# Antibody side chains at the surface of a CdiI immunity protein

The target was a CdiI immunity protein domain-containing protein from Methylosinus.

Target sequence: MTVPDAFNAIANSFHQDTFLFHNSLDSAIRGSISELTPEQMRIAKDYLDELLSGKYSREQLIDIWSKSPAGSGGFGMPSPADGFLNRIRAALEAKLEALESE

Starting antibody Fv, numbered sequentially along each chain: VH: QVQLQQSDAELVKPGASVKISCKASGYGAGLFDRHWVKQKPEQGLEWIGYILLWDDFIKYNEKFKGKATLTADKSSSTAYMQLNSLTSEDSAVYFCKMGTFAYWGQGTTLTVSS VL: DIVMTQSQKFMSTSLGNRVSVTCKASQNIGDYLAWFQQKPGQSPKTLIYSATKRPSGVPDRFTGSGSGTDFTLTINNVQSEDLAEYFCQQSFFSPRTFGGGTKLEIK

Predicted starting complex, target first:
């Protein structure tokens, strides 16, 4: 499965200095999606829907993250792995819904 | 800031077992995988494995299966590594680290003497 | 397992000089390489992540370069506190593997 550029853009916000700029994981997540266009948000969300569909083991999810820009940046997958990815998906959903209501 | 505090140095006899602890404190302490690394004075660093404190998942370097057993106490953000059937080859400094590159424990020196 | 080779075990230099420590991977690891500094009796400290990026708080005289299989840590204007062992680590393949280390001595 091809990893979308939109997902890699999100992952690029996670590196060993992330918590110099953010006081919480939720703040980092909000920052990671803040510059995405609605189209990029939909692409990233669809990819996360696939990852969280039940088709992937925790080891596979960790491997995908470790091979993203976050992995090279020294930001390991938060535990629990599916919980972290679901928090990103939820943030994308909330922002897309807010934009569509306007 | 995350900090990792390891248990004190150990002097033990061959054949014994030891259990080394690694307690994390600070924001995010329980969030990341906890890795273990072996360093011998005249040799390099070897990755032993990791444990995800909130997942049912442990990954070992095949070289250390049977030698090392990784466990954790989620509520205290403490990871443990038990080393079994100790020999002089197990004498080393053992580090814990988080999945990020920035956070290493202070190291635990294990001396196995006959 | 991916072999990380640091061909020089020891290097010697003088204050103010430039030195380069090399690291070669047995397979393409992209930019999934970190450089660590370990001073005697201390834990490792990250100098470079993502092959070229410097964590906040690391002096800019430390620079990383390369991608794929060939990587270099360059120390400009060497200071007395740079007396340490330097090693690379790849994180793309499991198991994660380290270079054998390069000890820097200052004349």
């Amino acid at each position: 499965m091809t990893v979308p550029d939109a997902f890699n853009a999100i992952a690029n916000s996670f590196h060993q200095d992330t918590f110099l700029f953010h006081n919480s994981l939720d703040s980092a997540i909000r920052g990671s999606i803040s510059e995405l266009t609605p189209e990029q948000m939909r692409i990233a969300k669809d990819y996360l829907d696939e990852l969280l569909s039940g088709k992937y083991s925790r080891e596979q999810l960790i491997d995908i993250w470790s091979k993203s820009p976050a992995g090279s940046g020294g930001f390991g997958m938060p535990s629990p792995a599916d919980g972290f990815l679901n928090r990103i998906r939820a943030a994308l959903e909330a922002k897309l819904e807010a934009l569509e209501s306007e | 800031q995350v900090q990792l505090q390891q248990s004190d140095a150990e002097l033990v006899k061959p054949g014994a077992s030891v259990k080394i602890s690694c307690k994390a404190s600070g924001y995010g302490a329980g969030l990341f995988d906890r890795h273990w690394v072996k360093q011998k004075p005249e040799q390099g660093l070897e990755w032993i494995g990791y444990i995800l404190l909130w997942d049912d998942f442990i990954k070992y370097n095949e070289k250390f299966k049977g030698k090392a057993t990784l466990t954790a106490d989620k509520s205290s953000s403490t990871a443990y590594m038990q080393l079994n059937s100790l020999t002089s080859e197990d004498s080393a400094v053992y580090f814990c680290k988080m999945g990020t590159f920035a956070y290493w424990g202070q190291g635990t020196t294990l001396t196995v003497s006959s | 397992d991916i072999v990380m080779t640091q061909s020089q075990k020891f290097m010697s230099t003088s204050l103010g000089n430039r030195v380069s420590v090399t690291c070669k991977a047995s397979q393409n690891i992209g930019d999934y390489l970190a450089w660590f500094q370990q001073k005697p009796g201390q834990s490792p400290k990250t100098l470079i992540y993502s092959a070229t990026k410097r964590p906040s708080g690391v002096p800019d005289r430390f620079t990383g370069s390369g991608s794929g299989t060939d990587f270099t840590l360059t120390i400009n204007n060497v200071q007395s506190e740079d007396l340490a062992e330097y090693f690379c680590q790849q994180s793309f393949f499991s198991p994660r593997t380290f270079g054998g280390g390069t000890k820097l001595e200052i004349k």

All structures and binding outcomes here were computed, not measured.

## Aromatic contacts and CDR-H1

The first variant combined heavy-chain Y50A with light-chain Y32L and Y49N. Y50 had only grazed target I62, but Y32 had hydrogen-bonded to the target backbone at K67 and S68, and Y49 had rested against target H15, Q16 and G73. Together, the changes were predicted to hurt binding severely. No reliable pose emerged, perhaps because so much aromatic surface vanished at once.

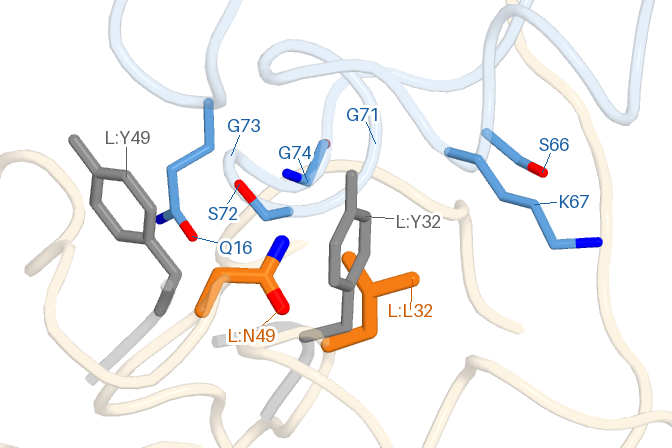
Light-chain Y32L and Y49N near target Q16, K67 and S72, with old side chains gray, new ones orange and target residues blue. Throughout, dashed lines are the polar contacts of just the one model drawn; the description keeps to bonds found in a majority of the models.

Heavy-chain D33Y replaced a CDR-H1 aspartate that brushed target G76. According to the prediction, it made the binder far worse at holding the target. The complex could not be placed confidently, and the faint original contact offered little explanation.

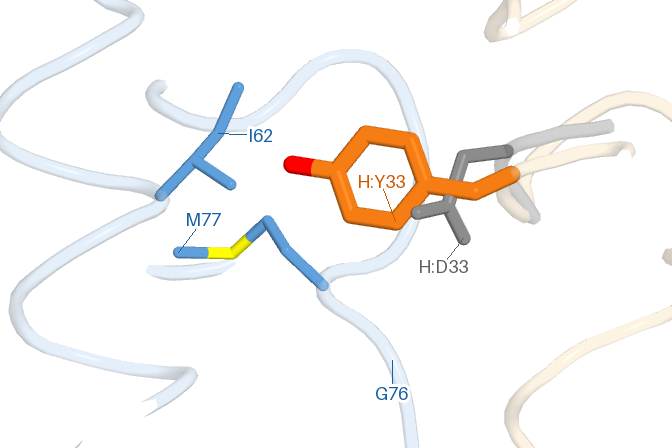
Heavy-chain D33Y near target I62, G76 and M77.

Heavy-chain F32W enlarged a ring nestled against target F19, F75 and P78. The mutation was predicted to be strongly affinity-reducing. The pose became uncertain, suggesting that this hydrophobic patch could not accommodate an indole.

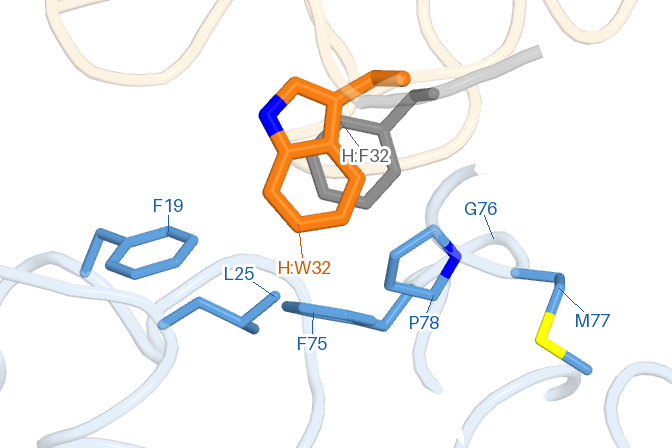
Heavy-chain F32W among target F19, F75 and P78.

Heavy-chain D33V put a compact hydrophobic residue where aspartate had skimmed target G76. In the model, it rendered the binder much less sticky, with no dependable pose. Since valine fared like tyrosine, bulk alone was an unlikely cause; the carboxylate may have supported the loop's shape.

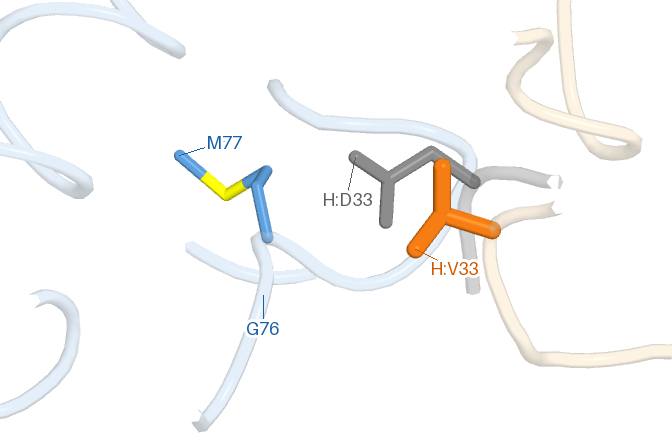
Heavy-chain D33V beside target G76 and M77.

## Around the target's glycine-rich loop

Heavy-chain Y27A came with light-chain S50A and P55D. Y27 had lightly touched target N23 and S24, S50 had hydrogen-bonded to target S72 and G73, and P55 had leaned on target Q16. With these mutations, the target was expected to be held far more weakly. No convincing complex formed. Losing the serine hydroxyl was one plausible cause, but it was not tested alone.

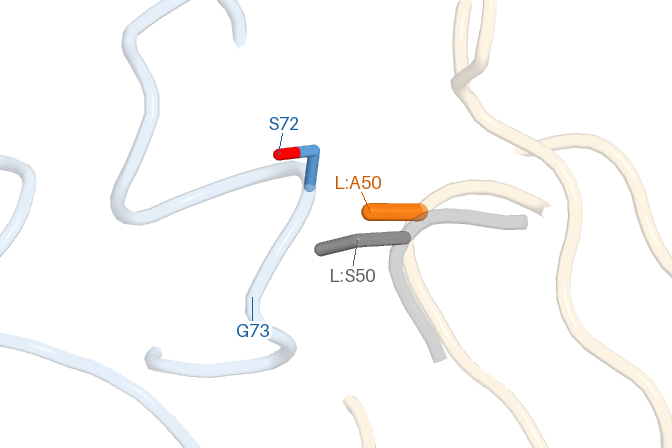
Light-chain S50A beside target S72 and G73.

Next came heavy-chain T100A with light-chain D31Y and Y49F. T100 had grazed target G74 through G76, D31 had grazed target S72, and Y49 had covered target H15, Q16 and G73. This variant was a much worse predicted binder than the parent. Its pose was unresolved, and the contacts did not single out a cause.

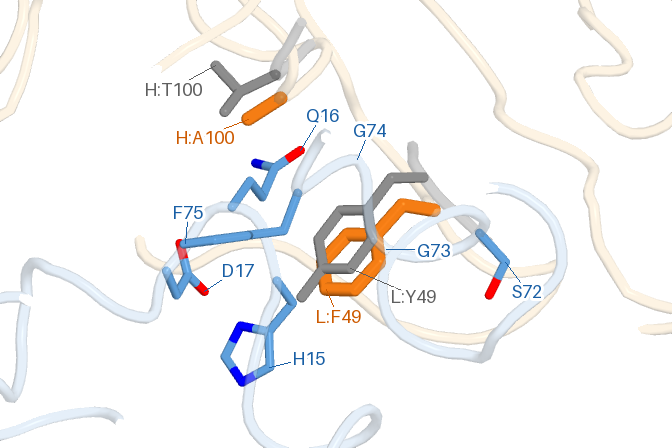
Light-chain Y49F and heavy-chain T100A near target H15, Q16 and G73 through F75.

Heavy-chain F101L exchanged the CDR-H3 ring lying on target G73 and G74 for a branched side chain. The change was roughly neutral for predicted binding and was not kept. Leucine met target F19 instead, while light-chain S50 lost its packing against target S72, so gains and losses may have cancelled.

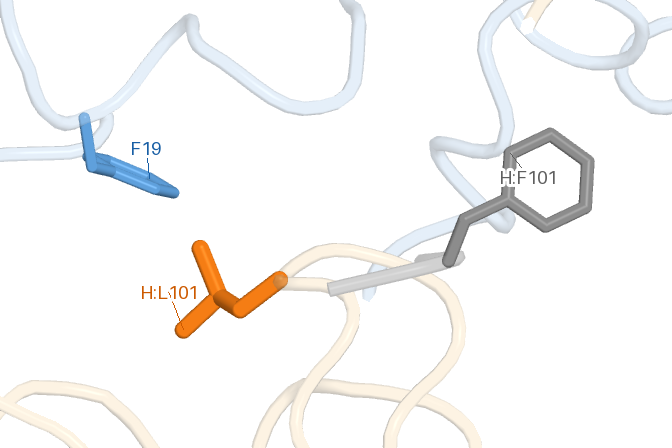
Heavy-chain F101L near target F19.

## Heavy-chain contacts around target P78 and S79

Heavy-chain F32D introduced a charge where phenylalanine had met target F19, F75 and P78. The prediction had the binder holding the target far less well, without a trustworthy pose. Taken with F32W, this suggested a site needing both hydrophobicity and a particular size.

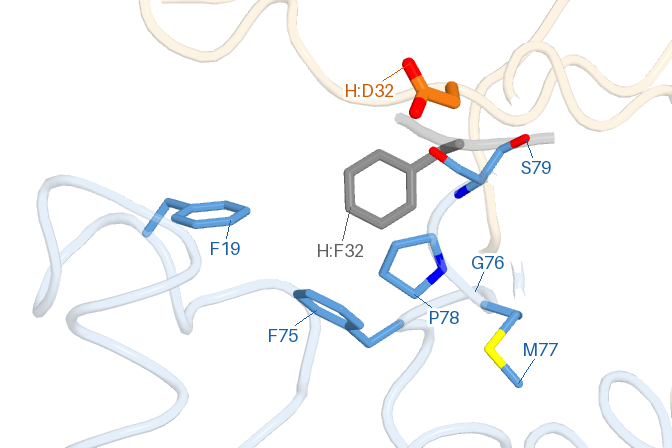
Heavy-chain F32D near target F19, F75 and P78.

Heavy-chain D55V removed a CDR-H2 carboxylate that formed a salt bridge with target R58 and hydrogen bonds with target S79 and the A81 backbone. It was computed to be sharply affinity-reducing. No pose was well defined, probably because a valine side chain can supply neither charge nor hydrogen bonds.

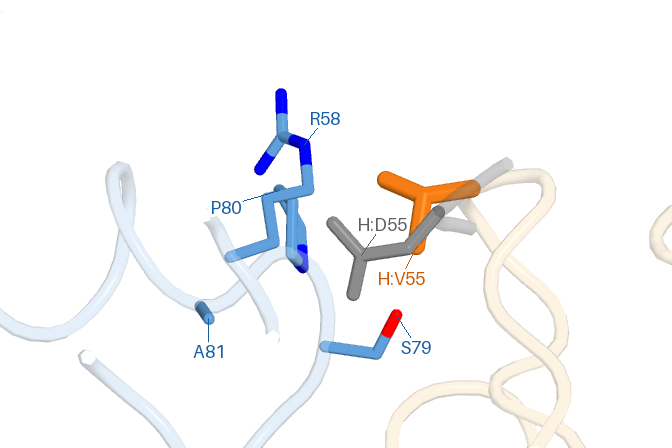
Heavy-chain D55V near target R58, S79, P80 and A81.

## CDR-L1 and the neighboring loops

Heavy-chain F101H was joined by light-chain D31S and Y32Q. F101 had lain on target G73 and G74, D31 had brushed target S72, and Y32 had both bonded to the target backbone and packed against target K67, G71 and S72. The combination rendered the modelled binder much less sticky. Its placement was uncertain; flexible glutamine may have substituted poorly for a ring, though the other mutations could also have contributed.

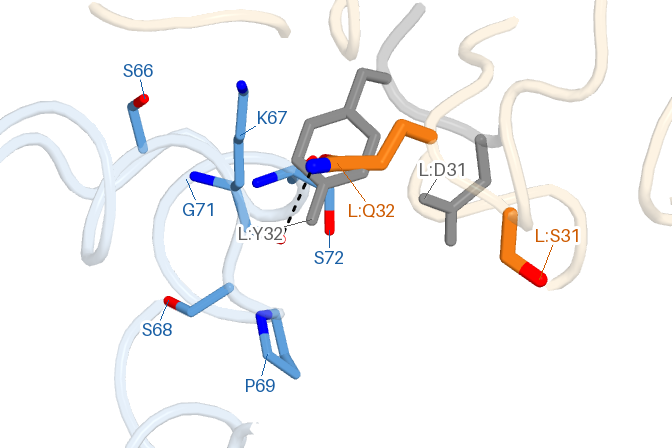
Light-chain Y32Q and D31S along target S66 through S72.

Light-chain Y32H put a smaller ring in place of the tyrosine that bonded to the backbone of target K67 and S68. With this mutation, the target was predicted to be held far more tightly, and the variant became the parent. Histidine kept the packing against target K67, G71 and S72 but bonded to the backbone of S66 and K67. Its shorter reach and ring nitrogens probably suited this stretch of exposed backbone.

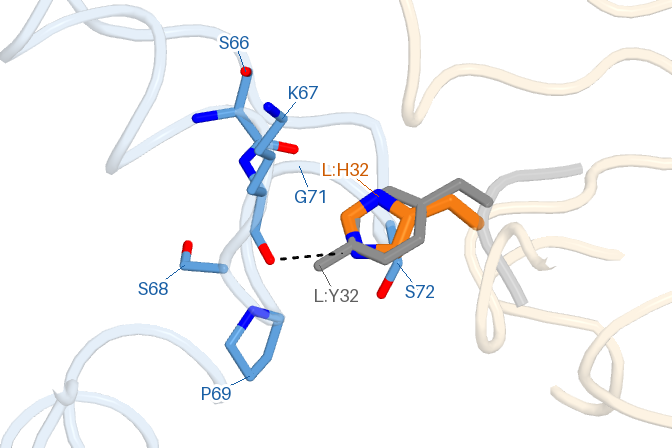
Light-chain Y32H beside target S66, K67, S68 and S72.

The next variant carried heavy-chain F32K and W54S with light-chain D31S. In the new parent, heavy-chain F32 touched target F19 and F75, W54 lay against target S79 and P80, and light-chain D31 hydrogen-bonded to target S72. It was a far worse predicted binder than the parent, lacking a credible pose. Charge at heavy-chain 32 again looked unfavorable, although its effect was not isolated here.

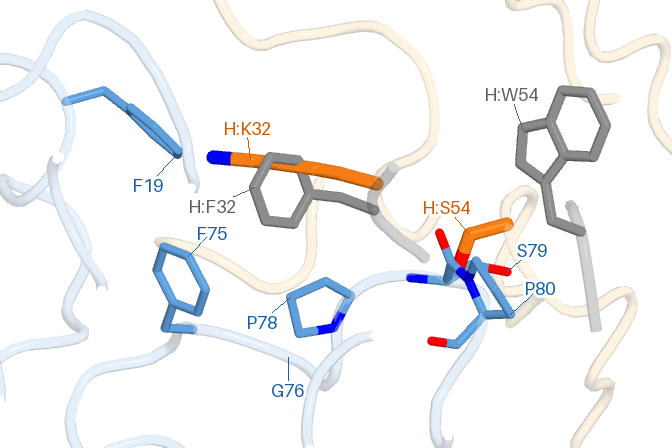
Heavy-chain F32K and W54S near target F19, F75, S79 and P80.

Heavy-chain F101A accompanied light-chain H32Y and P55A. F101 had covered target G73 and G74, H32 had bonded to the backbone of target S66 and K67, and P55 had contacted target Q16. These changes greatly hurt predicted binding. Heavy-chain A101 met target Q16 instead, light-chain A55 only grazed target Q16 and D17, and tyrosine resumed its earlier bonds. Thinner packing and the loss of histidine may both have mattered.

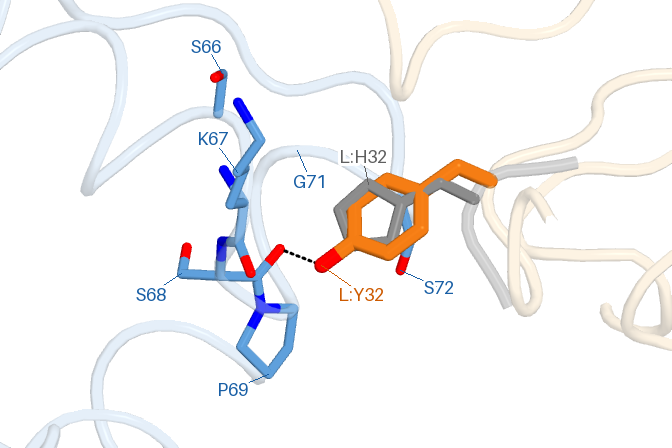
Light-chain H32Y near target S66, K67 and S68.

Heavy-chain L31D and F101Y were tried with light-chain S56A. L31 had touched target L25 and bonded backbone to backbone with target S79, F101 had packed on target G73 and G74, and the S56 backbone had bonded to target D17. According to the prediction, the binder became better at holding the target, and all three mutations entered the parent. Heavy-chain D31 lost the L25 contact, but it and light-chain A56 kept their backbone bonds. Heavy-chain Y101 gained a backbone bond to target G74, perhaps by seating CDR-H3 better, though no mutation could be credited individually.

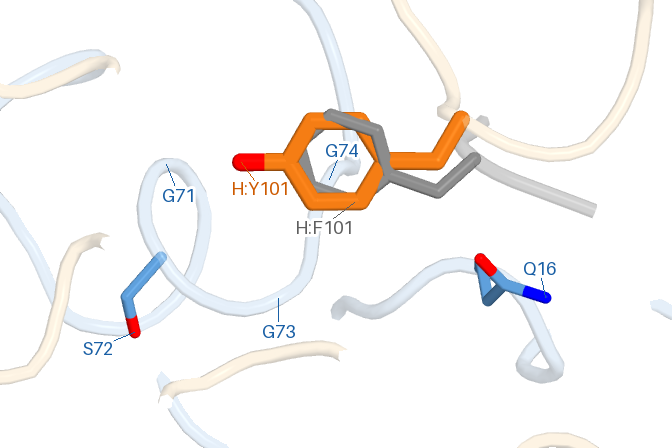
Heavy-chain F101Y near target Q16, G73 and G74.

Light-chain H32Y was then made alone, replacing a histidine that now bonded to the backbone of target S66, K67, S68 and S72. The reversion was predicted to be affinity-reducing. Tyrosine packed similarly but bonded only to K67 and S68, and light-chain D31 lost its bond to target S72. Histidine's advantage therefore seemed to lie in hydrogen-bond geometry.

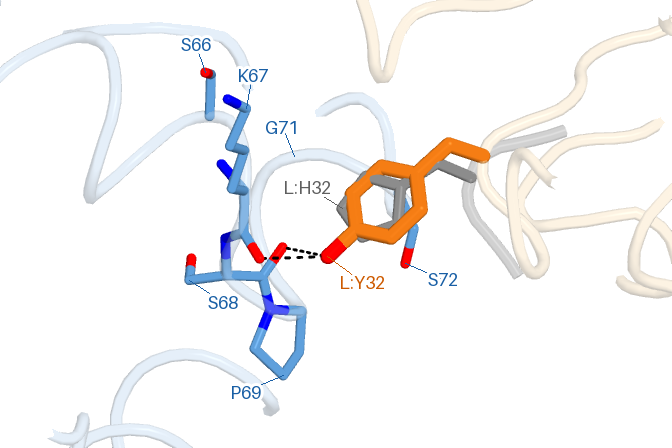
Light-chain H32Y along target S66 through S72.

## CDR-H2 and CDR-H3

Heavy-chain Y50F and G99P were combined with light-chain Y49F. Y50 had skimmed target I62, G99 had skimmed target G74 and G76, and Y49 had packed against target H15, Q16 and G73. The modelled binder became less sticky, and its pose shifted. Light-chain F49 kept its contacts, while heavy-chain F50 reached target S79. Heavy-chain P99, H35 and V37 met target F75, but heavy-chain F32 lost it, and heavy-chain L52 and W54 lost their respective packing on target I62 and bond to target S79. Rigid proline may have forced this rearrangement.

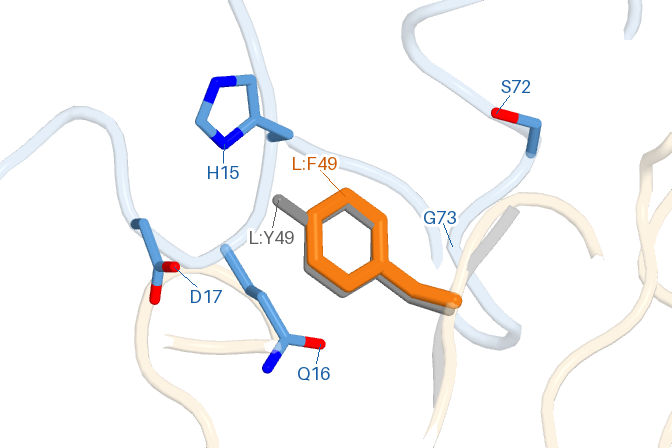
Light-chain Y49F near target H15, Q16 and G73.

Another variant combined heavy-chain Y50V, F57V and Y101D. Y50 had brushed target I62, F57 had spanned target R58, E59 and I62, and Y101 had lain on target G74. The target was expected to be held much more weakly. V50 made no lasting contact, V57 lost R58, and D101 kept its backbone bond to G74 without the packing. The salt bridge between heavy-chain K59 and target E59 also disappeared. Backbone bonding apparently could not compensate for these losses.

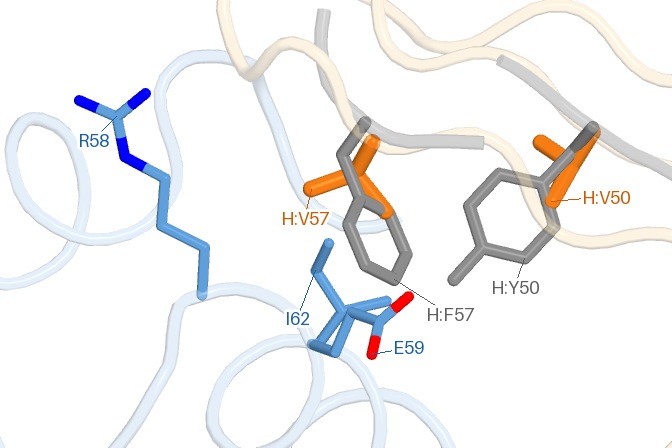
Heavy-chain F57V and Y50V near target R58, E59 and I62.

## What the target wanted

The best design carried light-chain Y32H and S56A with heavy-chain L31D and F101Y. Its modelled interface was confident, and its predicted binding far exceeded the starting design's.

Final sequence: VH: QVQLQQSDAELVKPGASVKISCKASGYGAGDFDRHWVKQKPEQGLEWIGYILLWDDFIKYNEKFKGKATLTADKSSSTAYMQLNSLTSEDSAVYFCKMGTYAYWGQGTTLTVSS VL: DIVMTQSQKFMSTSLGNRVSVTCKASQNIGDHLAWFQQKPGQSPKTLIYSATKRPAGVPDRFTGSGSGTDFTLTINNVQSEDLAEYFCQQSFFSPRTFGGGTKLEIK

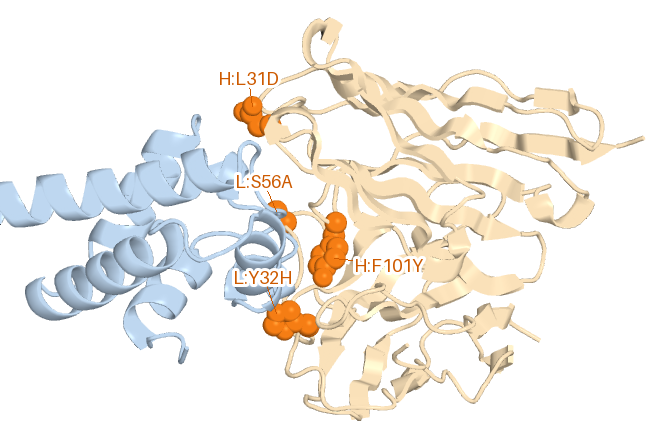
The final complex, with the target pale blue, the binder pale orange and mutated side chains as orange spheres.

Single mutations gave the clearest lessons. The predictions favored histidine at light-chain 32 for the target backbone from S66 to S72, phenylalanine at heavy-chain 32 for target F19, F75 and P78, and aspartate at heavy-chain 55 for target R58, S79 and A81. They also favored keeping heavy-chain D33 despite its slight contact. Heavy-chain 101 tolerated leucine, and held tyrosine in the best design.

With evidence only from combined mutations or contacts, they favored light-chain S50 for hydrogen bonds near target S72, light-chain Y49 over target H15 and Q16, and heavy-chain W54 against target S79. Heavy-chain F57 supplied packing on target I62, and heavy-chain K59 a positive charge for target E59.

The predictions argued against extra bulk or charge at heavy-chain 32, hydrophobic replacements for heavy-chain D33 or D55, and stripping several aromatic side chains at once.